# Fitting an antibody to YiaG, substitution by substitution

The starting design is an antibody Fv set against YiaG, a DNA-binding transcriptional regulator from Rhodocyclus tenuis. Every structure and outcome here is a computed prediction, not a laboratory measurement.

Target sequence: MKSINAKTVSGADALALRREKKLNQAQFWGPIGVTQSGGSRYENGRNLPKPIRLLLAIAHGSEADSKKAVAQIRGEAS

Starting design: VH: EVQLLESGGGLVRPGGSLRLSCAASEFSISNDQLVWVRQAPGKGLEWVSAISPNGGYTYYADSVKSRFTISRDNSKNTLYLQMNSLRAEDTAVYYCARQRSGSDPVPALWGRGTLVTVSS VL: QSVLTQPPSVSAAPGQKVAVSCSGSSSNIGLYHVSWYQQLPGTAPKLLIYDDDSRPSGIPDRFSGSKSGTSATLGITGLQTGDEADYYCGTSDYSLDADVFGGGTRLTVL

In silico complex, binder last:
């Protein structure tokens, strides 16, 4: 599984990851508070705002990705 | 050479229409978000419109909404901008661009531009 | 007027350094990455910086980008006369549901 970098993850990366996990849009985006239609827009080229990039790493990334994103939010990453 | 070439610019009266084309050479546009950016003479850059790789999502600046239609034909490797109800303030050089992939797609490969002049 | 504010002009001597600022808001720079473009006279724009601080292949490292809060800066060191151009910042804006450019900064190398 490809790691998720919260600084650089894109909507296209999210789409690829969702398909790899075999989830529908509601299953993938719902846990981070994004509607199915909002998720569809992101997957099709609308830029991800910073909070959503962080939440993608936390919700769908590896344990290491999640810890890194949480540390960034808490001001611990540098 | 990898390039984008715009065409279809010219002189048109207010209220008229033009269709711009942007042909890609030596790469396929099929996986790219594409964008139109314009620049009025002596002025800065203005984002006009964008289109998703499969054409399913289109985006427009408020200044052109309902008057301009972006489209693409991936089989012809070409991007289009249909401009209707043209106004003097639409006078500009129109660039097409391929967005680079990354966290936020941004225009990286630019065409040379085509001049649209709207004048009586 | 653009929602991204840039100084209209900056200048410095060859070999020196200059900074071009881009001031935005929590609806644009605060949420999205910043890109920078160089436009030489009579030519199409060229991408210099993407993702706040990354350089495409072929852009020398004397061009740098940074971001703090709702502002971004393009740094140019070792100025050359060929750097004389207009420079634009760009980003997305959540409230406008659109992409936006700054008004542009003309760099003169004296």
């Amino acid at each position: 599984m490809k790691s998720i970098n919260a600084k650089t993850v894109s909507g296209a990366d999210a789409l690829a990851l969702r398909r790899e996990k075999k989830l529908n849009q509601a299953q993938f985006w719902g846990p981070i508070g994004v509607t199915q239609s909002g998720g569809s827009r992101y997957e099709n080229g609308r830029n991800l705002p910073k909070p959503i990039r962080l939440l993608l790493a936390i919700a769908h990334g590896s344990e290491a990705d999640s810890k890194k994103a949480v540390a960034q939010i808490r001001g611990e990453a540098s | 050479e990898v390039q984008l070439l715009e065409s279809g610019g010219g002189l048109v009266r207010p209220g008229g229409s033009l269709r711009l084309s942007c042909a890609a050479s030596e790469f396929s546009i099929s996986n790219d978000q594409l964008v139109w950016v314009r620049q009025a003479p002596g002025k800065g850059l203005e984002w006009v419109s964008a289109i998703s790789p499969n054409g399913g999502y289109t985006y427009y600046a408020d200044s052109v909404k309902s008057r301009f239609t972006i489209s693409r034909d991936n089989s012809k490797n070409t991007l289009y901008l249909q401009m209707n109800s043209l106004r003097a303030e639409d006078t500009a050089v129109y660039y097409c661009a391929r967005q680079r992939s990354g966290s936020d797609p941004v225009p990286a490969l630019w065409g040379r531009g085509t001049l649209v002049t709207v004048s009586s | 007027q653009s929602v991204l504010t840039q100084p209209p002009s900056v200048s410095a001597a060859p070999g020196q350094k200059v900074a071009v600022s881009c001031s935005g808001s929590s609806s644009n720079i605060g949420l999205y990455h910043v890109s920078w473009y160089q436009q030489l006279p009579g030519t199409a724009p060229k991408l210099l910086i993407y993702d706040d601080d990354s350089r495409p292949s072929g852009i020398p490292d004397r061009f740098s980008g940074s971001k703090s809060g709702t502002s971004a800066t393009l740094g140019i060191t070792g100025l050359q006369t060929g750097d004389e151009a207009d420079y634009y910042c760009g980003t997305s804006d959540y409230s406008l549901d659109a992409d936006v450019f700054g008004g542009g900064t003309r760099l003169t190398v004296l």

Binder residues carry H: for the heavy chain or L: for the light chain, and target residues have no prefix. Numbering runs sequentially along each chain.

The Fv sits over the target loop from G45 to P49 and the helices flanking it. CDR-H2 covers the side bearing S40, R41 and N44, while CDR-L1 reaches K50, P51 and R53 on the other. Between them, CDR-L3 makes salt bridges and a hydrogen bond. The binder also meets K7 and T8 in a separate loop. Each trial is compared with the parent, the best design so far.

## 1. H:S52A + H:Y59L + L:D97Y

H:S52 rests against N44, H:Y59 lies on R46, and L:D97 forms salt bridges with R41 and R46. Is H:S52A + H:Y59L + L:D97Y expected to enhance affinity or reduce it?

It is expected to reduce it sharply, and the parent stays. The variant cannot be placed reliably on the target. Losing the negative charge beside the arginines is a plausible cause, but the three substitutions cannot be judged separately.

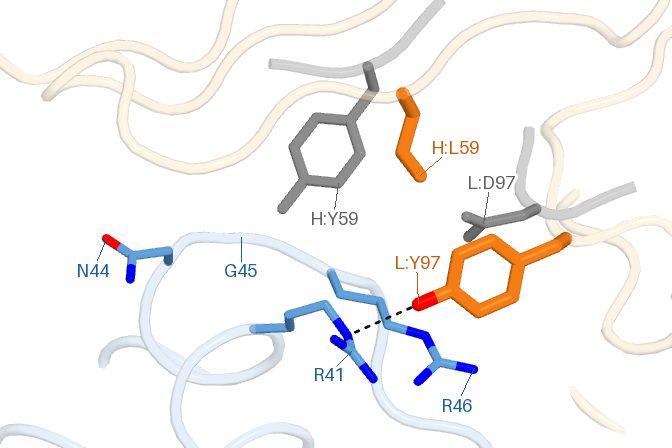
L:D97Y and H:Y59L beside R41, N44, G45 and R46, with old side chains in gray, new ones in orange and target residues in blue. Only one of the repeated predictions is pictured each time, with dashes for its possible hydrogen bonds; the text follows the consensus of the predictions, so the two can differ.

## 2. L:L31E

L:L31 nestles against P49 and P51, and its backbone hydrogen-bonds to that of K50. Does L:L31E make the binder stick better?

No, predicted binding is far worse, and no dependable pose emerges. Proline rings offer a nonpolar surface that suits leucine, whereas glutamate would probably have to shed water there for little return.

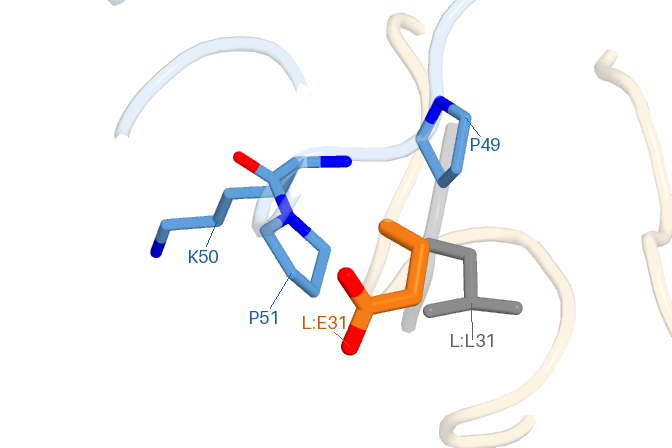
L:L31E with target residues P49, K50 and P51.

## 3. H:Q33I

H:Q33, in CDR-H1, only grazes G45. Is it true that H:Q33I would leave binding unaffected?

Yes, predicted binding is essentially unchanged, so the parent is retained. Isoleucine remains at the fringe of G45, which may be why the swap matters so little. H:Y59 picks up a hydrogen bond to the N44 backbone without evident benefit.

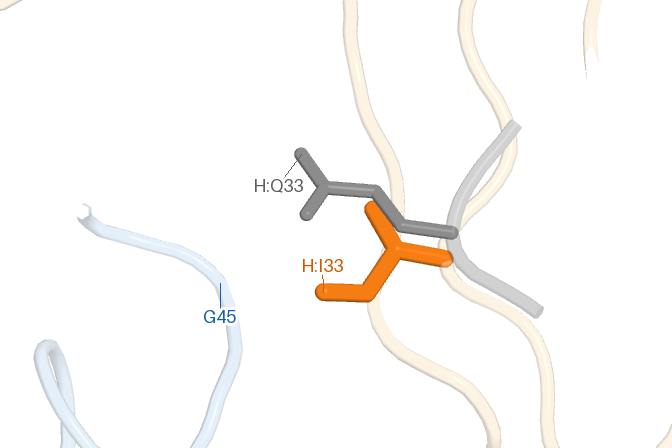
H:Q33I near target residue G45.

## 4. H:S101K

H:S101 lies in CDR-H3 and has no consistent contact with the target. Is H:S101K likely to strengthen binding?

Yes, the prediction improves, and this variant becomes the parent. Lysine finds no lasting partner on the target either, so the contacts do not explain the gain.

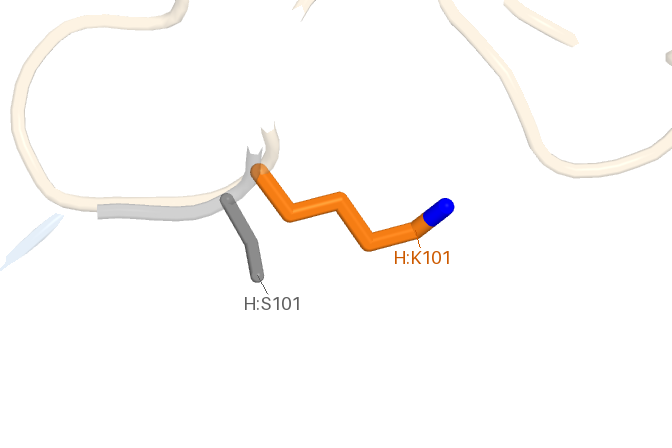
H:S101K, with no target residue close enough to draw.

## 5. H:S103Q

Further along CDR-H3, H:S103 sits against T8. Is binding diminished in the H:S103Q variant?

Yes, it is predicted to be greatly diminished, and the binder's placement becomes uncertain. Glutamine is polar like serine but longer, which suggests that this position needs a small side chain.

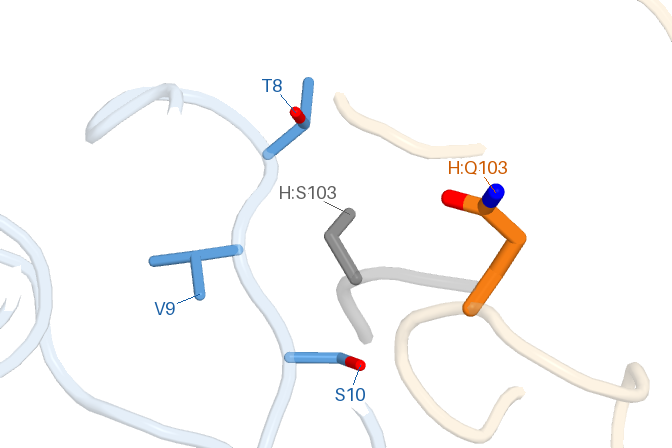
H:S103Q alongside target residues T8, V9 and S10.

## 6. H:Y59W

The ring of H:Y59, in CDR-H2, leans on R46. Should we expect H:Y59W to raise affinity or lower it?

It is expected to raise it, and the substitution joins H:S101K in the parent. Tryptophan keeps the R46 contact and extends to G45. A broad aromatic face generally suits arginine and the exposed backbone of glycine, though the gain could come as much from removing tyrosine as from the added contact.

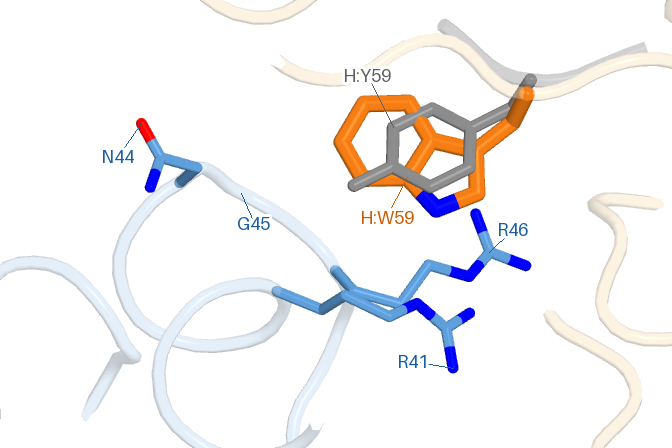
H:Y59W with target residues R41, N44, G45 and R46.

## 7. H:S103Y

H:S103 meets the target at T8. Does H:S103Y give the binder a better hold?

No, modelled binding is much worse. Tyrosine still touches T8, and the backbone of H:G102 even gains a hydrogen bond to S10. These contacts do not account for the drop, although the bulky ring may strain the loop.

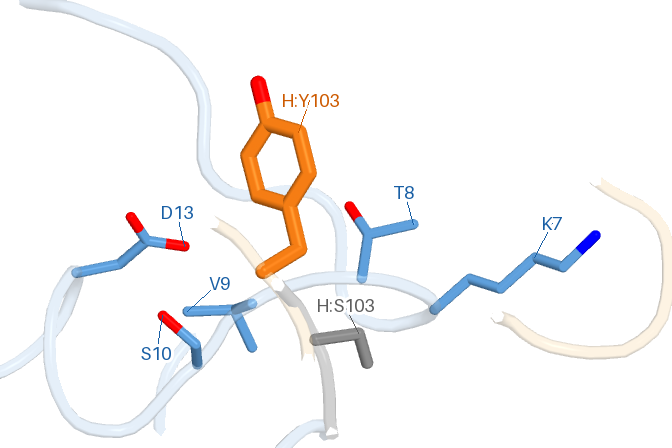
H:S103Y near target residues K7, T8, V9, S10 and D13.

## 8. H:S52F

H:S52 is a small CDR-H2 residue tucked against N44. Would H:S52F leave binding as it is?

No, binding is predicted to drop steeply. Phenylalanine spreads across R41, N44, G45 and R46, but touching more need not mean fitting better. The ring may crowd this polar patch or cover groups that need hydrogen-bond partners.

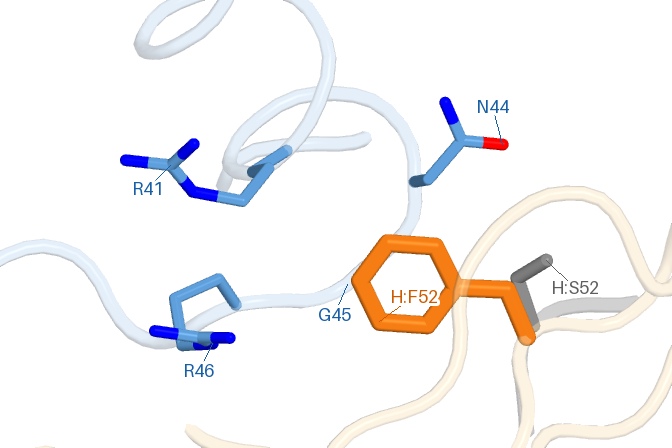
H:S52F beside target residues R41, N44, G45 and R46.

## 9. H:W59K

The parent's H:W59 covers G45 and R46. Is H:W59K likely to tighten binding?

No, it is predicted to be about neutral, and tryptophan stays. Lysine makes no persistent target contact, while nearby H:Y57 gains contact with R46 and loses its hydrogen bond to S40. That rearrangement may compensate, or the packing of tryptophan may simply be dispensable.

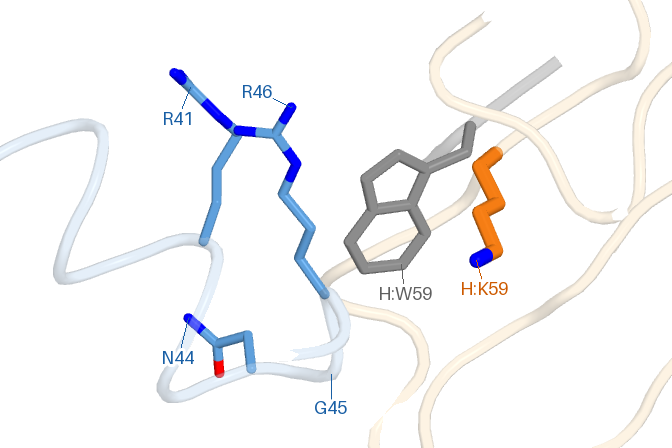
H:W59K with target residues R41, N44, G45 and R46.

## 10. H:S103R

H:S103 still lies against T8 in the parent. Is binding weakened in the H:S103R variant?

Yes, the computed loss is large, and there is no trustworthy pose. Glutamine, tyrosine and arginine differ in chemistry but are all bigger than serine, so size is the simplest shared explanation.

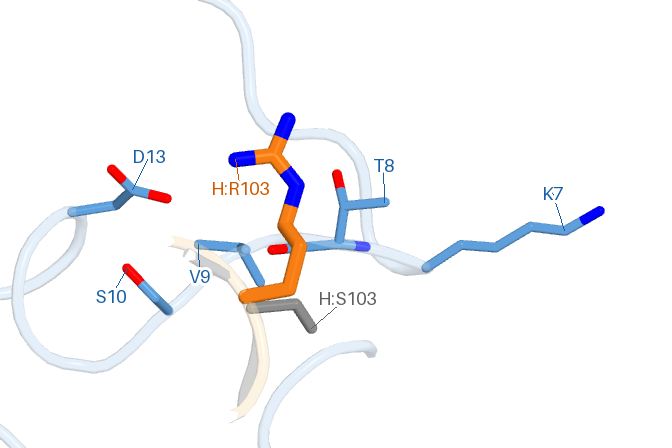
H:S103R near target residues K7, T8, V9, S10 and D13.

## 11. H:G102A + L:S92G + L:D97P

H:G102 brushes S10. In CDR-L3, L:S92 hydrogen-bonds to N47 and L:D97 pairs with R41 and R46. Is H:G102A + L:S92G + L:D97P expected to help affinity or hurt it?

It is expected to hurt it badly, leaving no well-defined bound arrangement. The light-chain substitutions remove the hydroxyl and carboxylate behind those polar contacts, and all three could alter loop shape. Their individual shares are unknown.

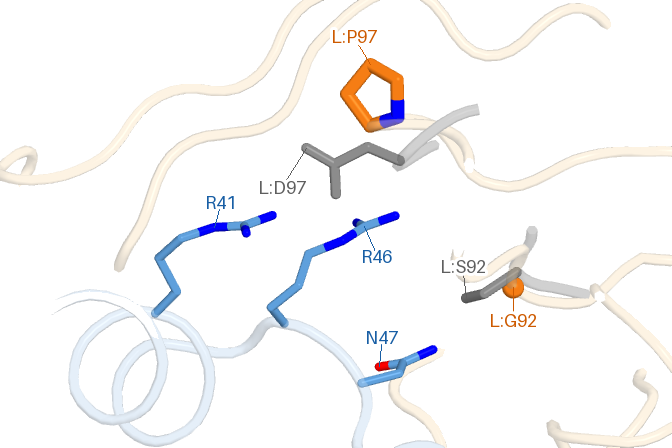
L:D97P and L:S92G near target residues R41, R46 and N47, with the variant laid onto the earlier design's pose.

## 12. H:Y57Q

H:Y57, in CDR-H2, lies along the helical residues S40, R41 and N44 and hydrogen-bonds to S40. Does H:Y57Q help the binder stick?

No, it makes predicted binding worse. Glutamine keeps contact with R41 and N44 but loses S40 altogether. Tyrosine's rigid ring probably serves both to cover the helix and to hold its hydroxyl within reach of S40.

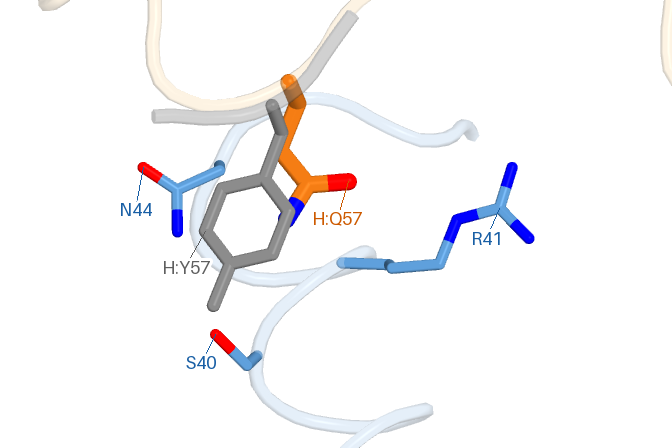
H:Y57Q alongside target residues S40, R41 and N44.

## 13. H:S52N + H:D104G + L:S54D

H:S52 contacts N44, H:D104 in CDR-H3 contacts N47, and L:S54 in CDR-L2 has no regular target partner. Is it true that H:S52N + H:D104G + L:S54D would make no difference to binding?

No, predicted binding rises, and all three substitutions enter the parent. H:N52 hydrogen-bonds to the N44 backbone, a natural role for a compact amide. H:G104 only skims N47, while neighboring H:P105 now settles against it. L:D54 makes glancing contact with K7, where a negative charge could be welcome. Any of these changes may contribute.

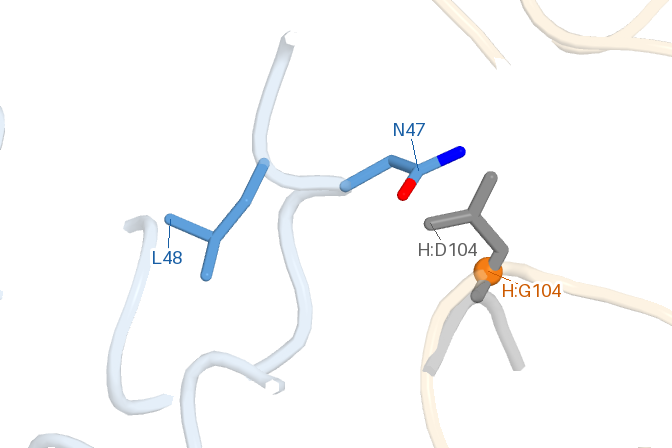
H:D104G with target residues N47 and L48.

## 14. L:D97W

L:D97 holds R41 and R46 through salt bridges. Is L:D97W likely to make binding stronger?

No, it is predicted to weaken it greatly. Tryptophan rests on R46, but the salt bridges are gone, as is the hydrogen bond from H:N52 to the N44 backbone. Aromatic contact seems a poor replacement for charge pairing here, in keeping with the earlier combinations that removed this aspartate.

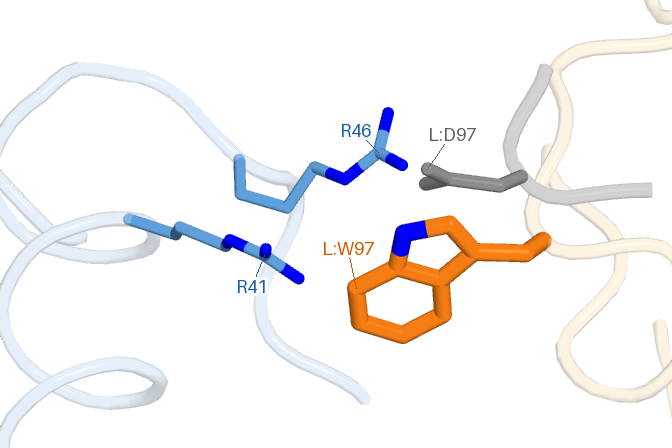
L:D97W beside target residues R41 and R46.

## 15. H:N52S + H:P105F + L:Y94L

H:N52 bonds to the N44 backbone, H:P105 sits against N47, and L:Y94 in CDR-L3 lightly touches R46. Is binding diminished in the H:N52S + H:P105F + L:Y94L variant?

Yes, modelled binding falls, and the parent stands. H:S52 touches N44 without the hydrogen bond, H:F105 hardly meets N47, and L:L94 has no stable target contact. These losses plausibly outweigh the packing that H:Y57 gains against S40, though no single substitution can be blamed.

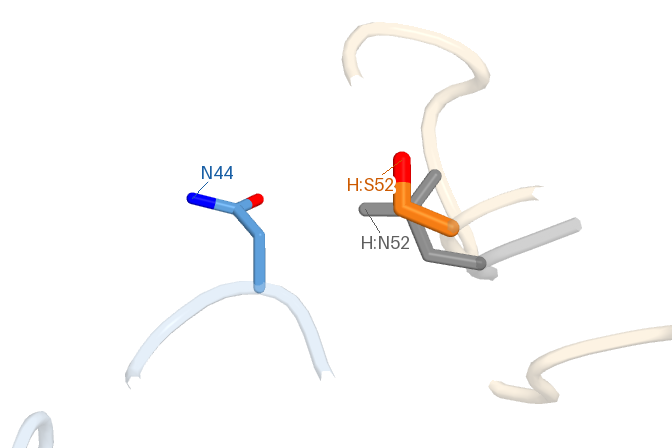
H:N52S next to target residue N44.

## What YiaG wants from a binder

The best design comes from trial 13 and carries H:S52N + H:Y59W + H:S101K + H:D104G + L:S54D. Its predicted binding is far better than that of the starting design, and its interface is modelled with confidence.

Final design: VH: EVQLLESGGGLVRPGGSLRLSCAASEFSISNDQLVWVRQAPGKGLEWVSAINPNGGYTWYADSVKSRFTISRDNSKNTLYLQMNSLRAEDTAVYYCARQRKGSGPVPALWGRGTLVTVSS VL: QSVLTQPPSVSAAPGQKVAVSCSGSSSNIGLYHVSWYQQLPGTAPKLLIYDDDDRPSGIPDRFSGSKSGTSATLGITGLQTGDEADYYCGTSDYSLDADVFGGGTRLTVL

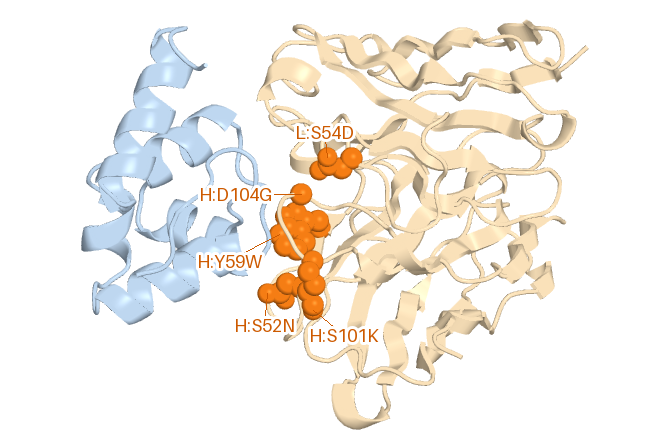
The final complex, with the target in pale blue, the binder in pale orange and side chains that differ from the start as orange spheres.

On the light chain, the predictions favor an acidic side chain at L:97 facing R41 and R46, and a nonpolar one at L:31 against P49 and P51. Other contacts persist without being tested individually: L:Y32 covers N47 to P49, L:S92 hydrogen-bonds to N47, L:H33 meets K7 and R53, and L:D53 forms a salt bridge with K7.

On the heavy chain, they favor tyrosine at H:57 reaching S40 and a small serine at H:103 beside T8. Asparagine at H:52, bonded to the N44 backbone, is supported only as part of a combination, as are H:G104 and L:D54. Tryptophan beats tyrosine at H:59, although lysine does about as well as tryptophan. Lysine at H:101 helps without any steady contact.

The predictions argue against enlarging H:103, placing a bulky ring at H:52, putting a negative charge at L:31 or removing the one at L:97. Extra contact alone is a poor guide, since this site appears to reward side chains whose size and charge match the patch they face.